# Editing a nanobody against a DUF4325 domain-containing protein

The target is a DUF4325 domain-containing protein from Gammaproteobacteria: MNTIKVYDLTGRNAISMQKGDKIYQILIENIMEKQKTILDFKDVSLFASPFFNAAIGHLLKDITIDELLIYMEPTNLNDTGKELLNLVISNALSFYSEKENKSE

The starting nanobody, numbered sequentially along its chain: QVQLQESGGGLVQAGGSLRLSCAASGSISDNDVVTWYRQAPGKQREWVATMKWADFILYASSVEGRFTLSRDNAKNTVYLQMNSLKPEDTAVYYCNLGEPGSRYWGQGTQVTVSS

The two are predicted to dock like this:
């Protein structure tokens, strides 16, 4: 089990794609090794879709929603962060499912 | 090892309701991820809904507002309440139960919605 203090990577504001991509790289490696990762959002107060899309939404290109939720758990995420994360996950699932239907 | 069995499928007219059950042979804990998928003939498997404890429940946009997930840990059973059914909901419905290192699938239950 691994814990990432998101504040150490983003500071107070988790808003950029570049910082999201750093988290993506850690998550995908840990998921491939079947290791659970806790994302600790303590002291992170501002969120934007580019961050969550890069960090978490991008994973759903290659893994299923059940795999994501088995191996990733956010903690200390404020209410706006939770709402935005849920929206990002829902949009990513629709996007990647729609792409698969068109190709197959 | 956990075995899953879906039930509650059948034939229903459009606008009708069905409740699917997914019974597990072992204990279901709050940390288990429960997911429903569906697959119509000739199409790829499609995500329908997922939950991890009461704090994390998501629905596909095509079913949100019509389908409701719930669970009864004392009965080791998960439910999918399906209301306002449409012909496009016709599919075999599968439940999936997941925990670190292990993923389990049921054999599916057929849902057919006539117009």
């Amino acid at each position: 089990m691994n814990t990432i203090k998101v504040y150490d990577l983003t500071g107070r504001n988790a808003i950029s794609m570049q910082k999201g991509d750093k988290i993506y790289q850690i998550l995908i490696e840990n998921i491939m090794e079947k290791q659970k990762t806790i994302l600790d959002f303590k002291d992170v107060s501002l969120f934007a879709s580019p961050f969550f899309n890069a960090a978490i939404g991008h994973l759903l290109k290659d893994i299923t929603i059940d795999e994501l939720l088995i191996y990733m758990e956010p903690t200390n995420l404020n209410d706006t962060g939770k709402e935005l994360l849920n929206l990002v996950i829902s949009n990513a699932l629709s996007f990647y499912s729609e792409k698969e239907n068109k190709s197959e | 090892q956990v075995q899953l069995q879906e039930s509650g499928g059948g034939l229903v007219q459009a606008g009708g309701s069905l409740r699917l059950s997914c019974a597990a042979s072992g204990s279901i804990s709050d940390n288990d991820v429960v997911t429903w998928y569906r697959q119509a003939p000739g199409k790829q498997r499609e995500w329908v809904a997922t939950m991890k404890w009461a704090d994390f429940i998501l629905y596909a946009s095509s079913v949100e507002g019509r389908f409701t997930l719930s669970r009864d840990n004392a009965k080791n059973t998960v439910y999918l309440q399906m209301n306002s059914l449409k012909p496009e909901d016709t599919a075999v419905y599968y439940c999936n139960l997941g925990e670190p290192g292990s993923r389990y699938w049921g054999q599916g239950t057929q849902v057919t919605v006539s117009s």

Every structure and binding change here is a computational prediction, not a measurement.

## P100→D

How does P100→D alter the way the nanobody recognises the target? Predicted recognition is about the same.

The proline, in CDR3, rests against the target's I70, while aspartate finds no lasting partner. Elsewhere, the binder's V33 also lets go of I70, its N96 settles against the target's D66, and its K52 moves away from the like-charged target K36. These shifts may cancel out, and the proline contact appears dispensable. The starting sequence remains the working design.

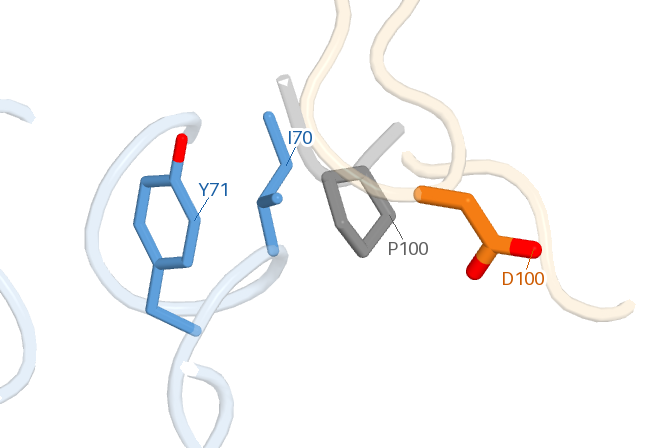
P100→D beside the target's I70 and Y71, with the old side chain in gray, the new one in orange and target residues in blue. These views use one predicted model apiece and draw its polar contacts as dashes; the text counts only contacts that most of the models share.

## T35→D

Would T35→D help or hurt the interaction? It is predicted to hurt badly, and the edit is dropped.

T35, in CDR1, only grazes the target's I65 and D66. With aspartate there, the complex has no reliable modelled arrangement, so there are no new contacts to inspect. A negative charge beside D66 is a plausible problem, though the site may also simply tolerate little change.

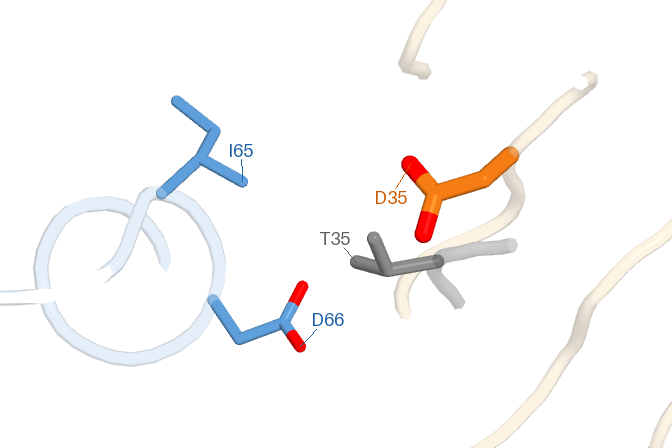
T35→D near the target's I65 and D66.

## V33→A

Could V33→A weaken the interaction? Yes, the model expects weaker binding, so valine stays.

This CDR1 valine sits against the target's D66, L69 and I70, whereas alanine just brushes L69. The binder also loses a backbone hydrogen bond from G101 to the target's Y71 and a salt bridge from R103 to D66. Its W53 picks up the target's P74 and K52 moves away from K36, but that is not enough. Valine's branched, nonpolar side chain seems to seat the binder on this helix, helping CDR3 make its own contacts.

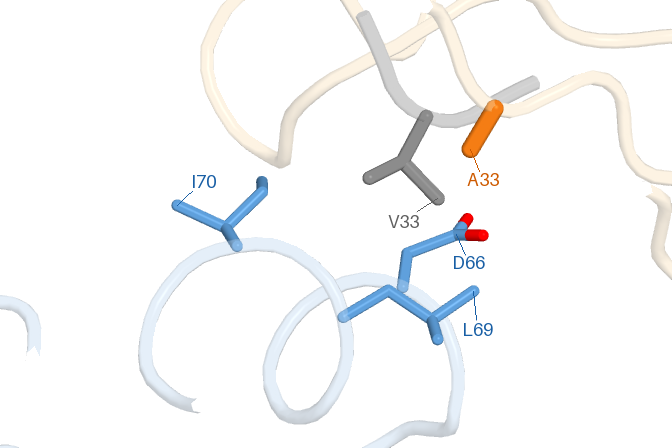
V33→A with the target's D66, L69 and I70.

## F56→K

Does F56→K give stronger binding than the working design? No, predicted binding weakens sharply, and the edit is discarded.

F56, in CDR2, lies against the target's L69. The lysine version cannot be placed on the target with any confidence. The likely reason is that a flexible, charged side chain is a poor substitute for an aromatic ring on a hydrophobic surface, and the target's nearby K82 may add repulsion.

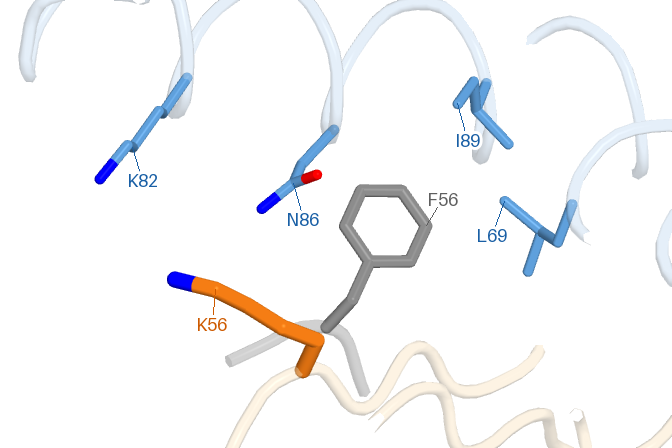
F56→K, laid onto the earlier design's pose, with the target's L69, K82, N86 and I89.

## F56→S and R103→H

Are F56→S and R103→H together likely to improve, impair or maintain binding? They are predicted to impair it, and neither is kept.

Serine at 56 gives up the contact with the target's L69. In CDR3, R103 forms a salt bridge with the target's D66 and lies along E67 and I70. The shorter, mostly neutral histidine still touches D66 and hydrogen bonds to it, but loses the rest. The binder's W53 gains a contact with the target's P74. Both edits remove something plausibly useful, so the blame cannot be divided.

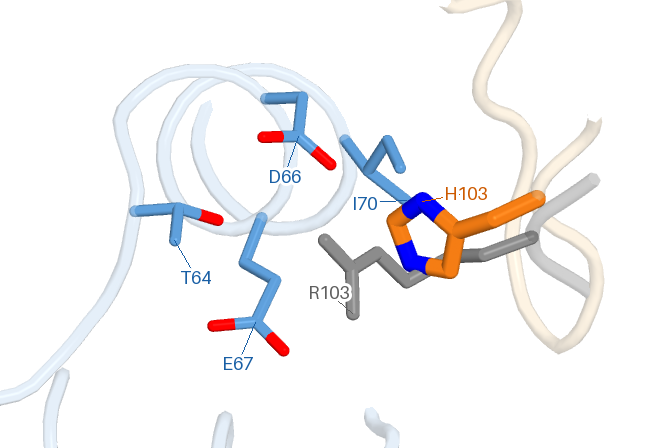
R103→H with the target's T64, D66, E67 and I70.

## T35→Y

What does T35→Y do to recognition of the target? Predicted recognition becomes much worse, so threonine stays.

In place of threonine's light touch on the target's I65 and D66, tyrosine leaves no dependable model of the complex. A large ring may not fit here. With aspartate also faring badly, this position appears to prefer a small, uncharged residue, even though threonine makes so little contact itself.

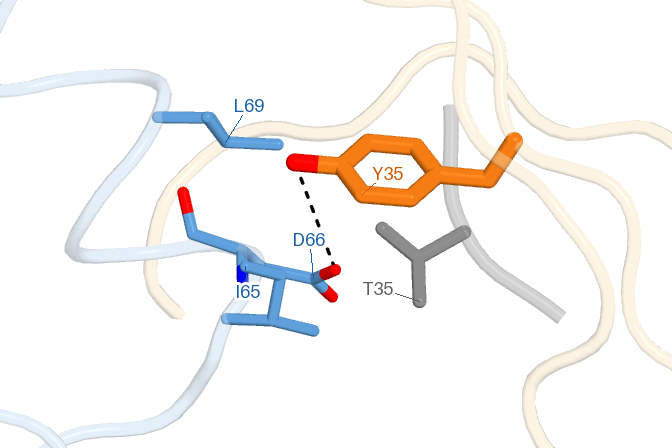
T35→Y near the target's I65, D66 and L69.

## N96→F and G98→D

Would N96→F with G98→D help or hurt? The pair is predicted to hurt a great deal and is set aside.

Both positions lie in CDR3, where N96 skims the target's D66 and G98 skims I70. After the edits, the model cannot settle on how the proteins meet. Phenylalanine may crowd D66, and aspartate may restrict the loop or bring negative charge too near an acidic patch. This design cannot tell those explanations apart.

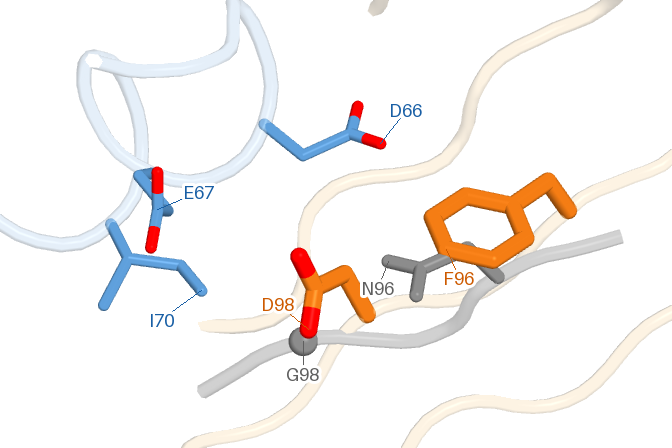
N96→F and G98→D with the target's D66, E67 and I70.

## V33→T and R103→Y

Could V33→T with R103→Y weaken the interaction? Yes, the predicted loss is large, and the working design is unchanged.

No trustworthy complex emerges. Threonine has roughly valine's shape but brings a hydroxyl to a spot facing the target's L69 and I70. Tyrosine cannot reproduce arginine's salt bridge to D66. Both edits disturb the hold on the same target helix, and either or both could be responsible.

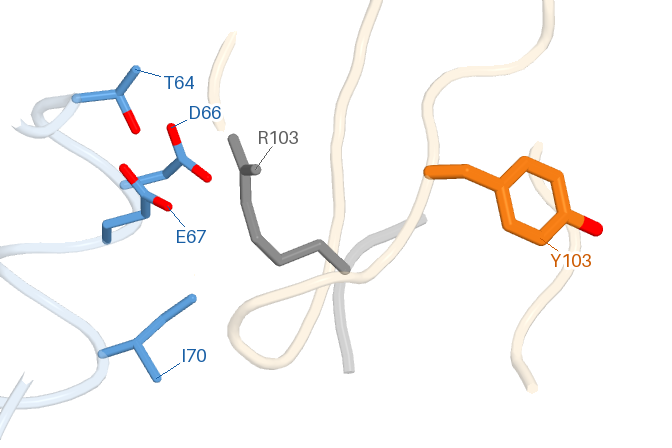
R103→Y, laid onto the earlier design's pose, with the target's T64, D66, E67 and I70.

## E99→R

Does E99→R lead to tighter binding? Yes, stronger binding is predicted, and this becomes the working design.

The contacts do little to explain the gain. Glutamate at this CDR3 position has only a glancing contact with the target's I70, and arginine is similarly marginal against I70 and Y71, with no new salt bridge. One reasonable inference is longer-range electrostatics: the loop faces a helix carrying D66 and E67, and the edit turns a negative charge into a positive one.

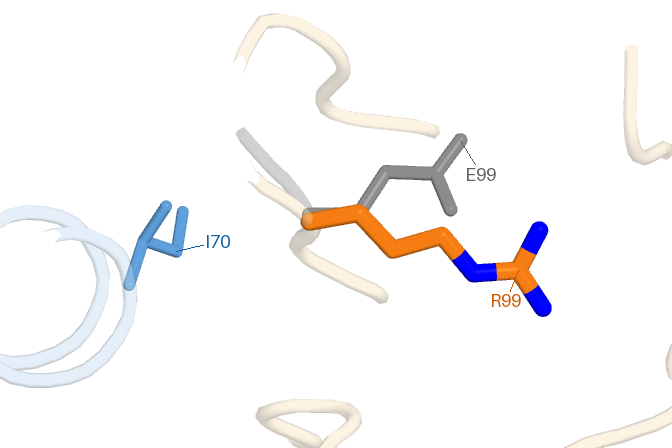
E99→R beside the target's I70.

## F56→Y and S102→G

Should F56→Y with S102→G improve, impair or maintain binding? The prediction is that they maintain it, so neither is carried forward.

In the working design, F56 touches the target's L69 and N86. Tyrosine keeps both and adds a hydrogen bond to N86, but the binder's L58 loses its contact with the target's I89. Position 102, in CDR3, stays clear of the target as either serine or glycine. The polar gain and hydrophobic loss may offset each other.

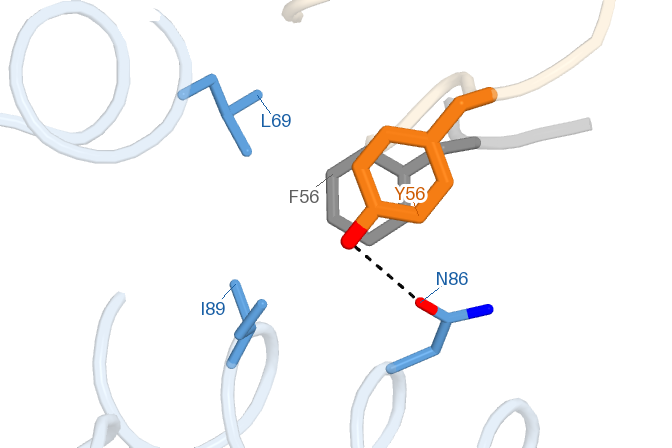
F56→Y with the target's L69, N86 and I89.

## F56→N and L58→S

How do F56→N and L58→S change recognition? It worsens greatly in the prediction, and both edits are dropped.

Asparagine at 56 leaves the target's L69 and retains only a faint contact with N86. Serine at 58 no longer reaches I89. Two hydrophobic CDR2 side chains have become smaller and polar, which probably leaves the target's nonpolar patch poorly covered. Their separate contributions are unknown.

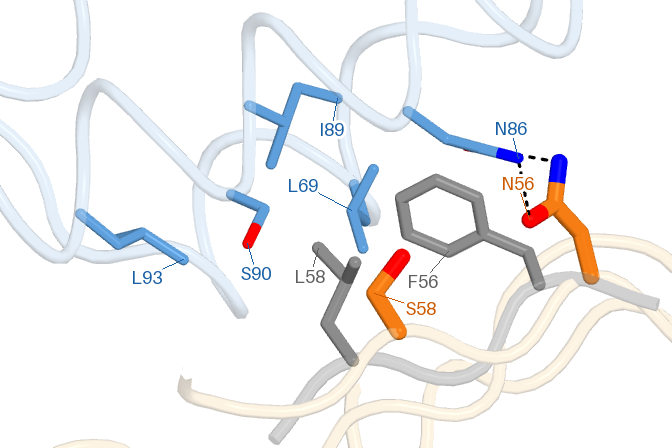
F56→N and L58→S with the target's L69, N86, I89, S90 and L93.

## F56→Y

Would F56→Y alone help or hurt? Neither, according to the model, so phenylalanine remains.

Tyrosine again holds the target's L69 and N86 and hydrogen bonds to N86, while the binder's L58 again loses I89. That trade therefore follows from the tyrosine, and S102→G seems to have made little difference. An aromatic ring appears to be what counts at 56, and an extra hydrogen bond need not bring a net gain.

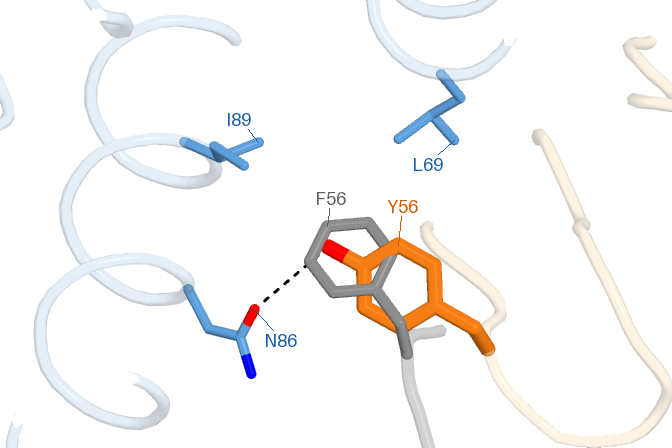
F56→Y on its own, with the target's L69, N86 and I89.

## A54→D

Could A54→D weaken the interaction? Yes, weaker binding is expected, and alanine is retained.

Neither residue at this CDR2 position has a stable contact with the target. The visible change is that the binder's T50 shifts from the target's I65 to L69. Aspartate might alter the loop's shape or sit unfavorably near an acidic surface, but the contacts offer no clear explanation.

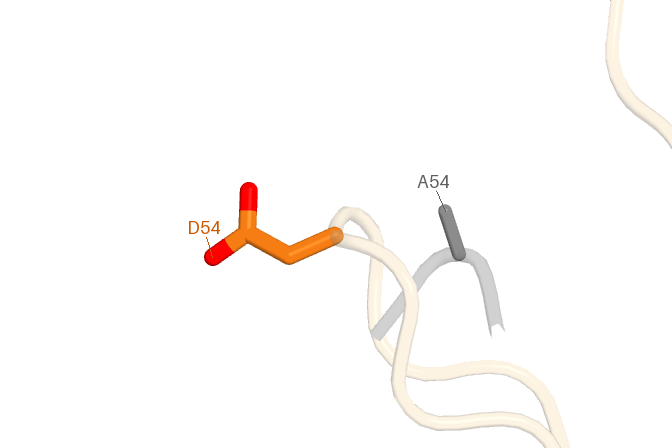
A54→D, with no target residue close enough to be drawn.

## N31→D and W53→G

Do N31→D and W53→G produce stronger binding than the working design? Yes, predicted binding strengthens, and both edits join E99→R in the working design.

Position 31, in CDR1, makes no lasting target contact before or after. W53, in CDR2, leans on the target's E73, and glycine gives that up. The gain appears two residues along: the binder's D55 now lies against the target's K82, forms a salt bridge with it, and makes a backbone hydrogen bond with N86.

Replacing a bulky ring with flexible glycine may let CDR2 settle closer to that helix. Neither edit is tested alone, however, so the credit belongs to the pair.

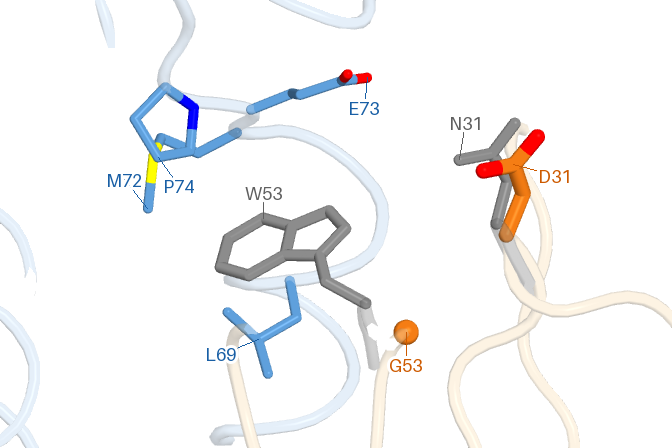
N31→D and W53→G with the target's L69, M72, E73 and P74.

## N96→I

Is N96→I likely to improve, impair or maintain binding? It likely impairs it, by the model's estimate, and is not kept.

Asparagine's slight contact with the target's D66 disappears. The binder's R103 stops lying against E67 and I70, and its D31 comes near the target's like-charged E73. A modest polar residue at 96 may help keep CDR3 in position, which would also fit the poor result with phenylalanine in the earlier paired edit.

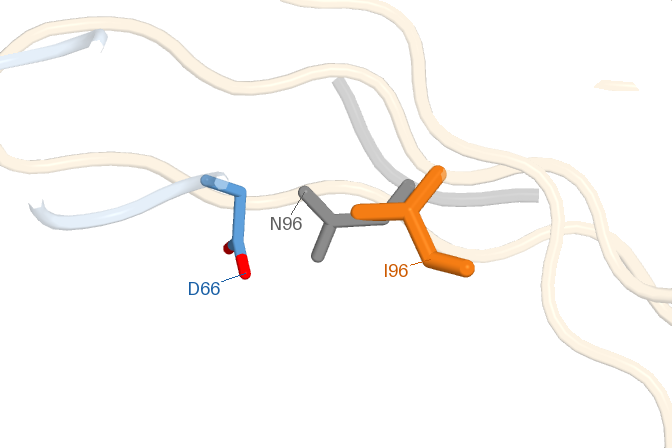
N96→I near the target's D66.

## R103→S

How does R103→S affect recognition? Predicted recognition worsens, so arginine stays.

In the working design, R103 forms salt bridges with the target's D66 and E67 and rests along E67 and I70. Serine keeps none of this. The binder's V33 also loses D66, and a new hydrogen bond from its T35 to D66 does not compensate. This single edit shows that R103 matters, probably through both its charge and its reach.

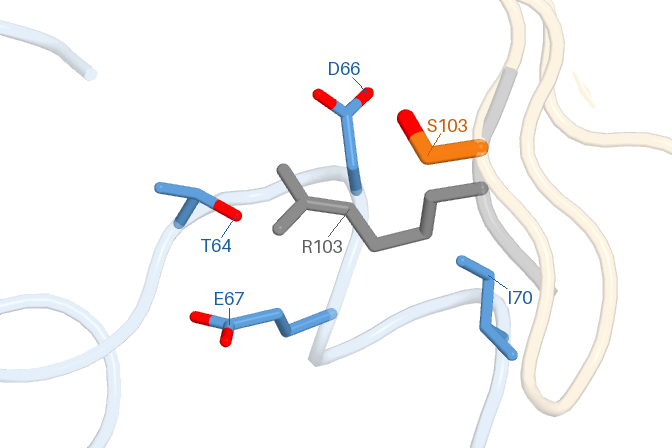
R103→S with the target's T64, D66, E67 and I70.

## F56→Y and R103→K

Would F56→Y with R103→K help or hurt? They are predicted to hurt, and both are left out.

Lysine preserves the salt bridges to the target's D66 and E67 but loses arginine's close fit against E67 and I70. F56 by now nestles among the target's L69, P74, L85 and I89. Tyrosine keeps only L69 from that group, turning to N86 for contact and a hydrogen bond. The binder's D55 loses its links to K82 and N86, and its D31 approaches the target's E73.

Tyrosine was neutral earlier, but CDR2 now sits differently, so the loss cannot be pinned on lysine alone.

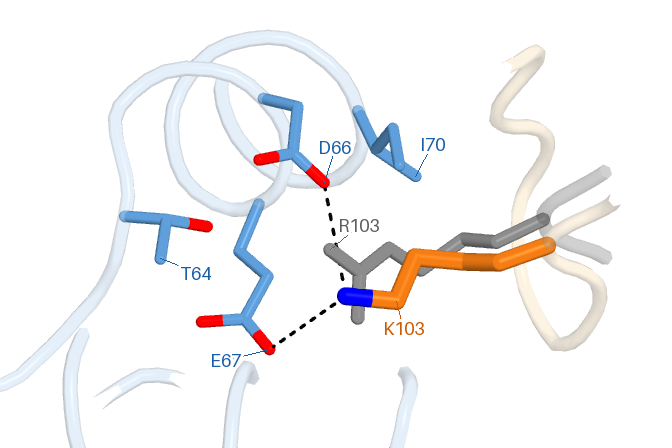
R103→K with the target's T64, D66, E67 and I70.

## G101→N

Could G101→N weaken the interaction? Yes, the computed interaction is weaker, and glycine is kept.

The backbone hydrogen bond from this CDR3 position to the target's Y71 survives, but the binder's R103 no longer lies against E67 and I70. Glycine may allow a loop shape that positions the arginine well, and asparagine may disturb it.

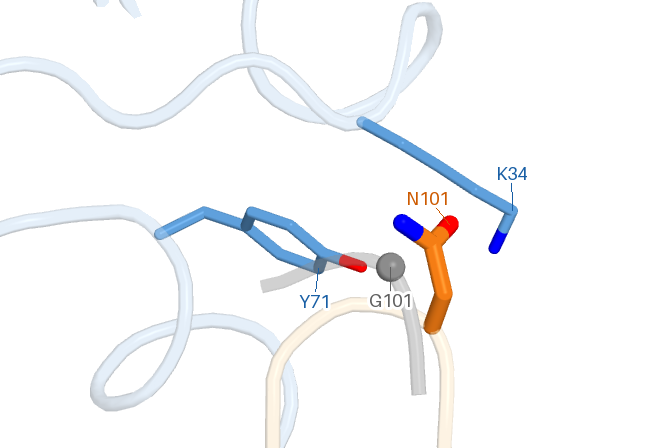
G101→N with the target's K34 and Y71.

## What this target wants from a binder

The best design carries N31→D, W53→G and E99→R. It is predicted to bind far better than the starting nanobody, with a confidently modelled interface.

Its sequence is: QVQLQESGGGLVQAGGSLRLSCAASGSISDDDVVTWYRQAPGKQREWVATMKGADFILYASSVEGRFTLSRDNAKNTVYLQMNSLKPEDTAVYYCNLGRPGSRYWGQGTQVTVSS

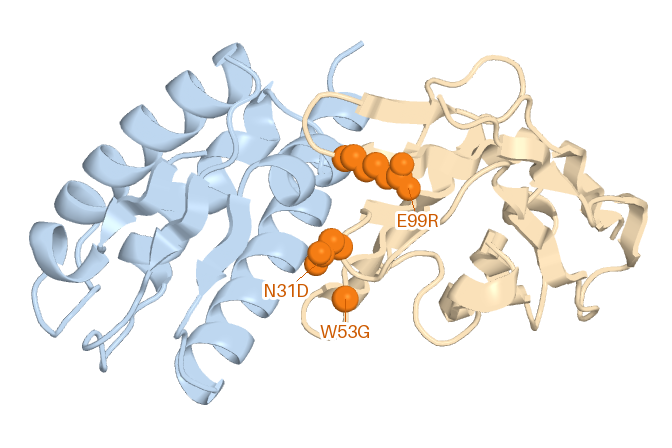
The whole final complex, with the target in pale blue, the binder in pale orange and side chains that differ from the start as orange spheres.

The predictions favor hydrophobic cover for the target's nonpolar surface. The binder's V33 sits on L69 and I70, F56 meets L69, P74, L85 and I89, and L58 touches I65 and I89. Position 56 does best with an aromatic ring, with phenylalanine the safer choice in the final loop. The binder's W47 on I65 and L93, T50 on I65, and P100 on I70 complete this cover, although the first two are untested and the proline appears replaceable.

Around that surface, the predictions favor complementary charge. Arginine at binder position 103 pairs with the target's D66 and E67 while lying along the helix, and arginine is preferred to glutamate at 99. In CDR2, D55 pairs with the target's K82, a contact that appears when N31→D and W53→G arrive together. Hydrogen bonds from the binder's Y37 to D66, K52 to the L69 backbone, and the G101 backbone to Y71 add further support.

The same predictions argue against shrinking V33, putting charged or small polar residues at 56, or taking arginine away from 103. They also discourage aspartate at 35 or 54, tyrosine at 35, hydrophobic replacements at 96, and asparagine in place of G101. Several of these residues hardly touch the target, yet seem to matter by keeping their neighbors in place.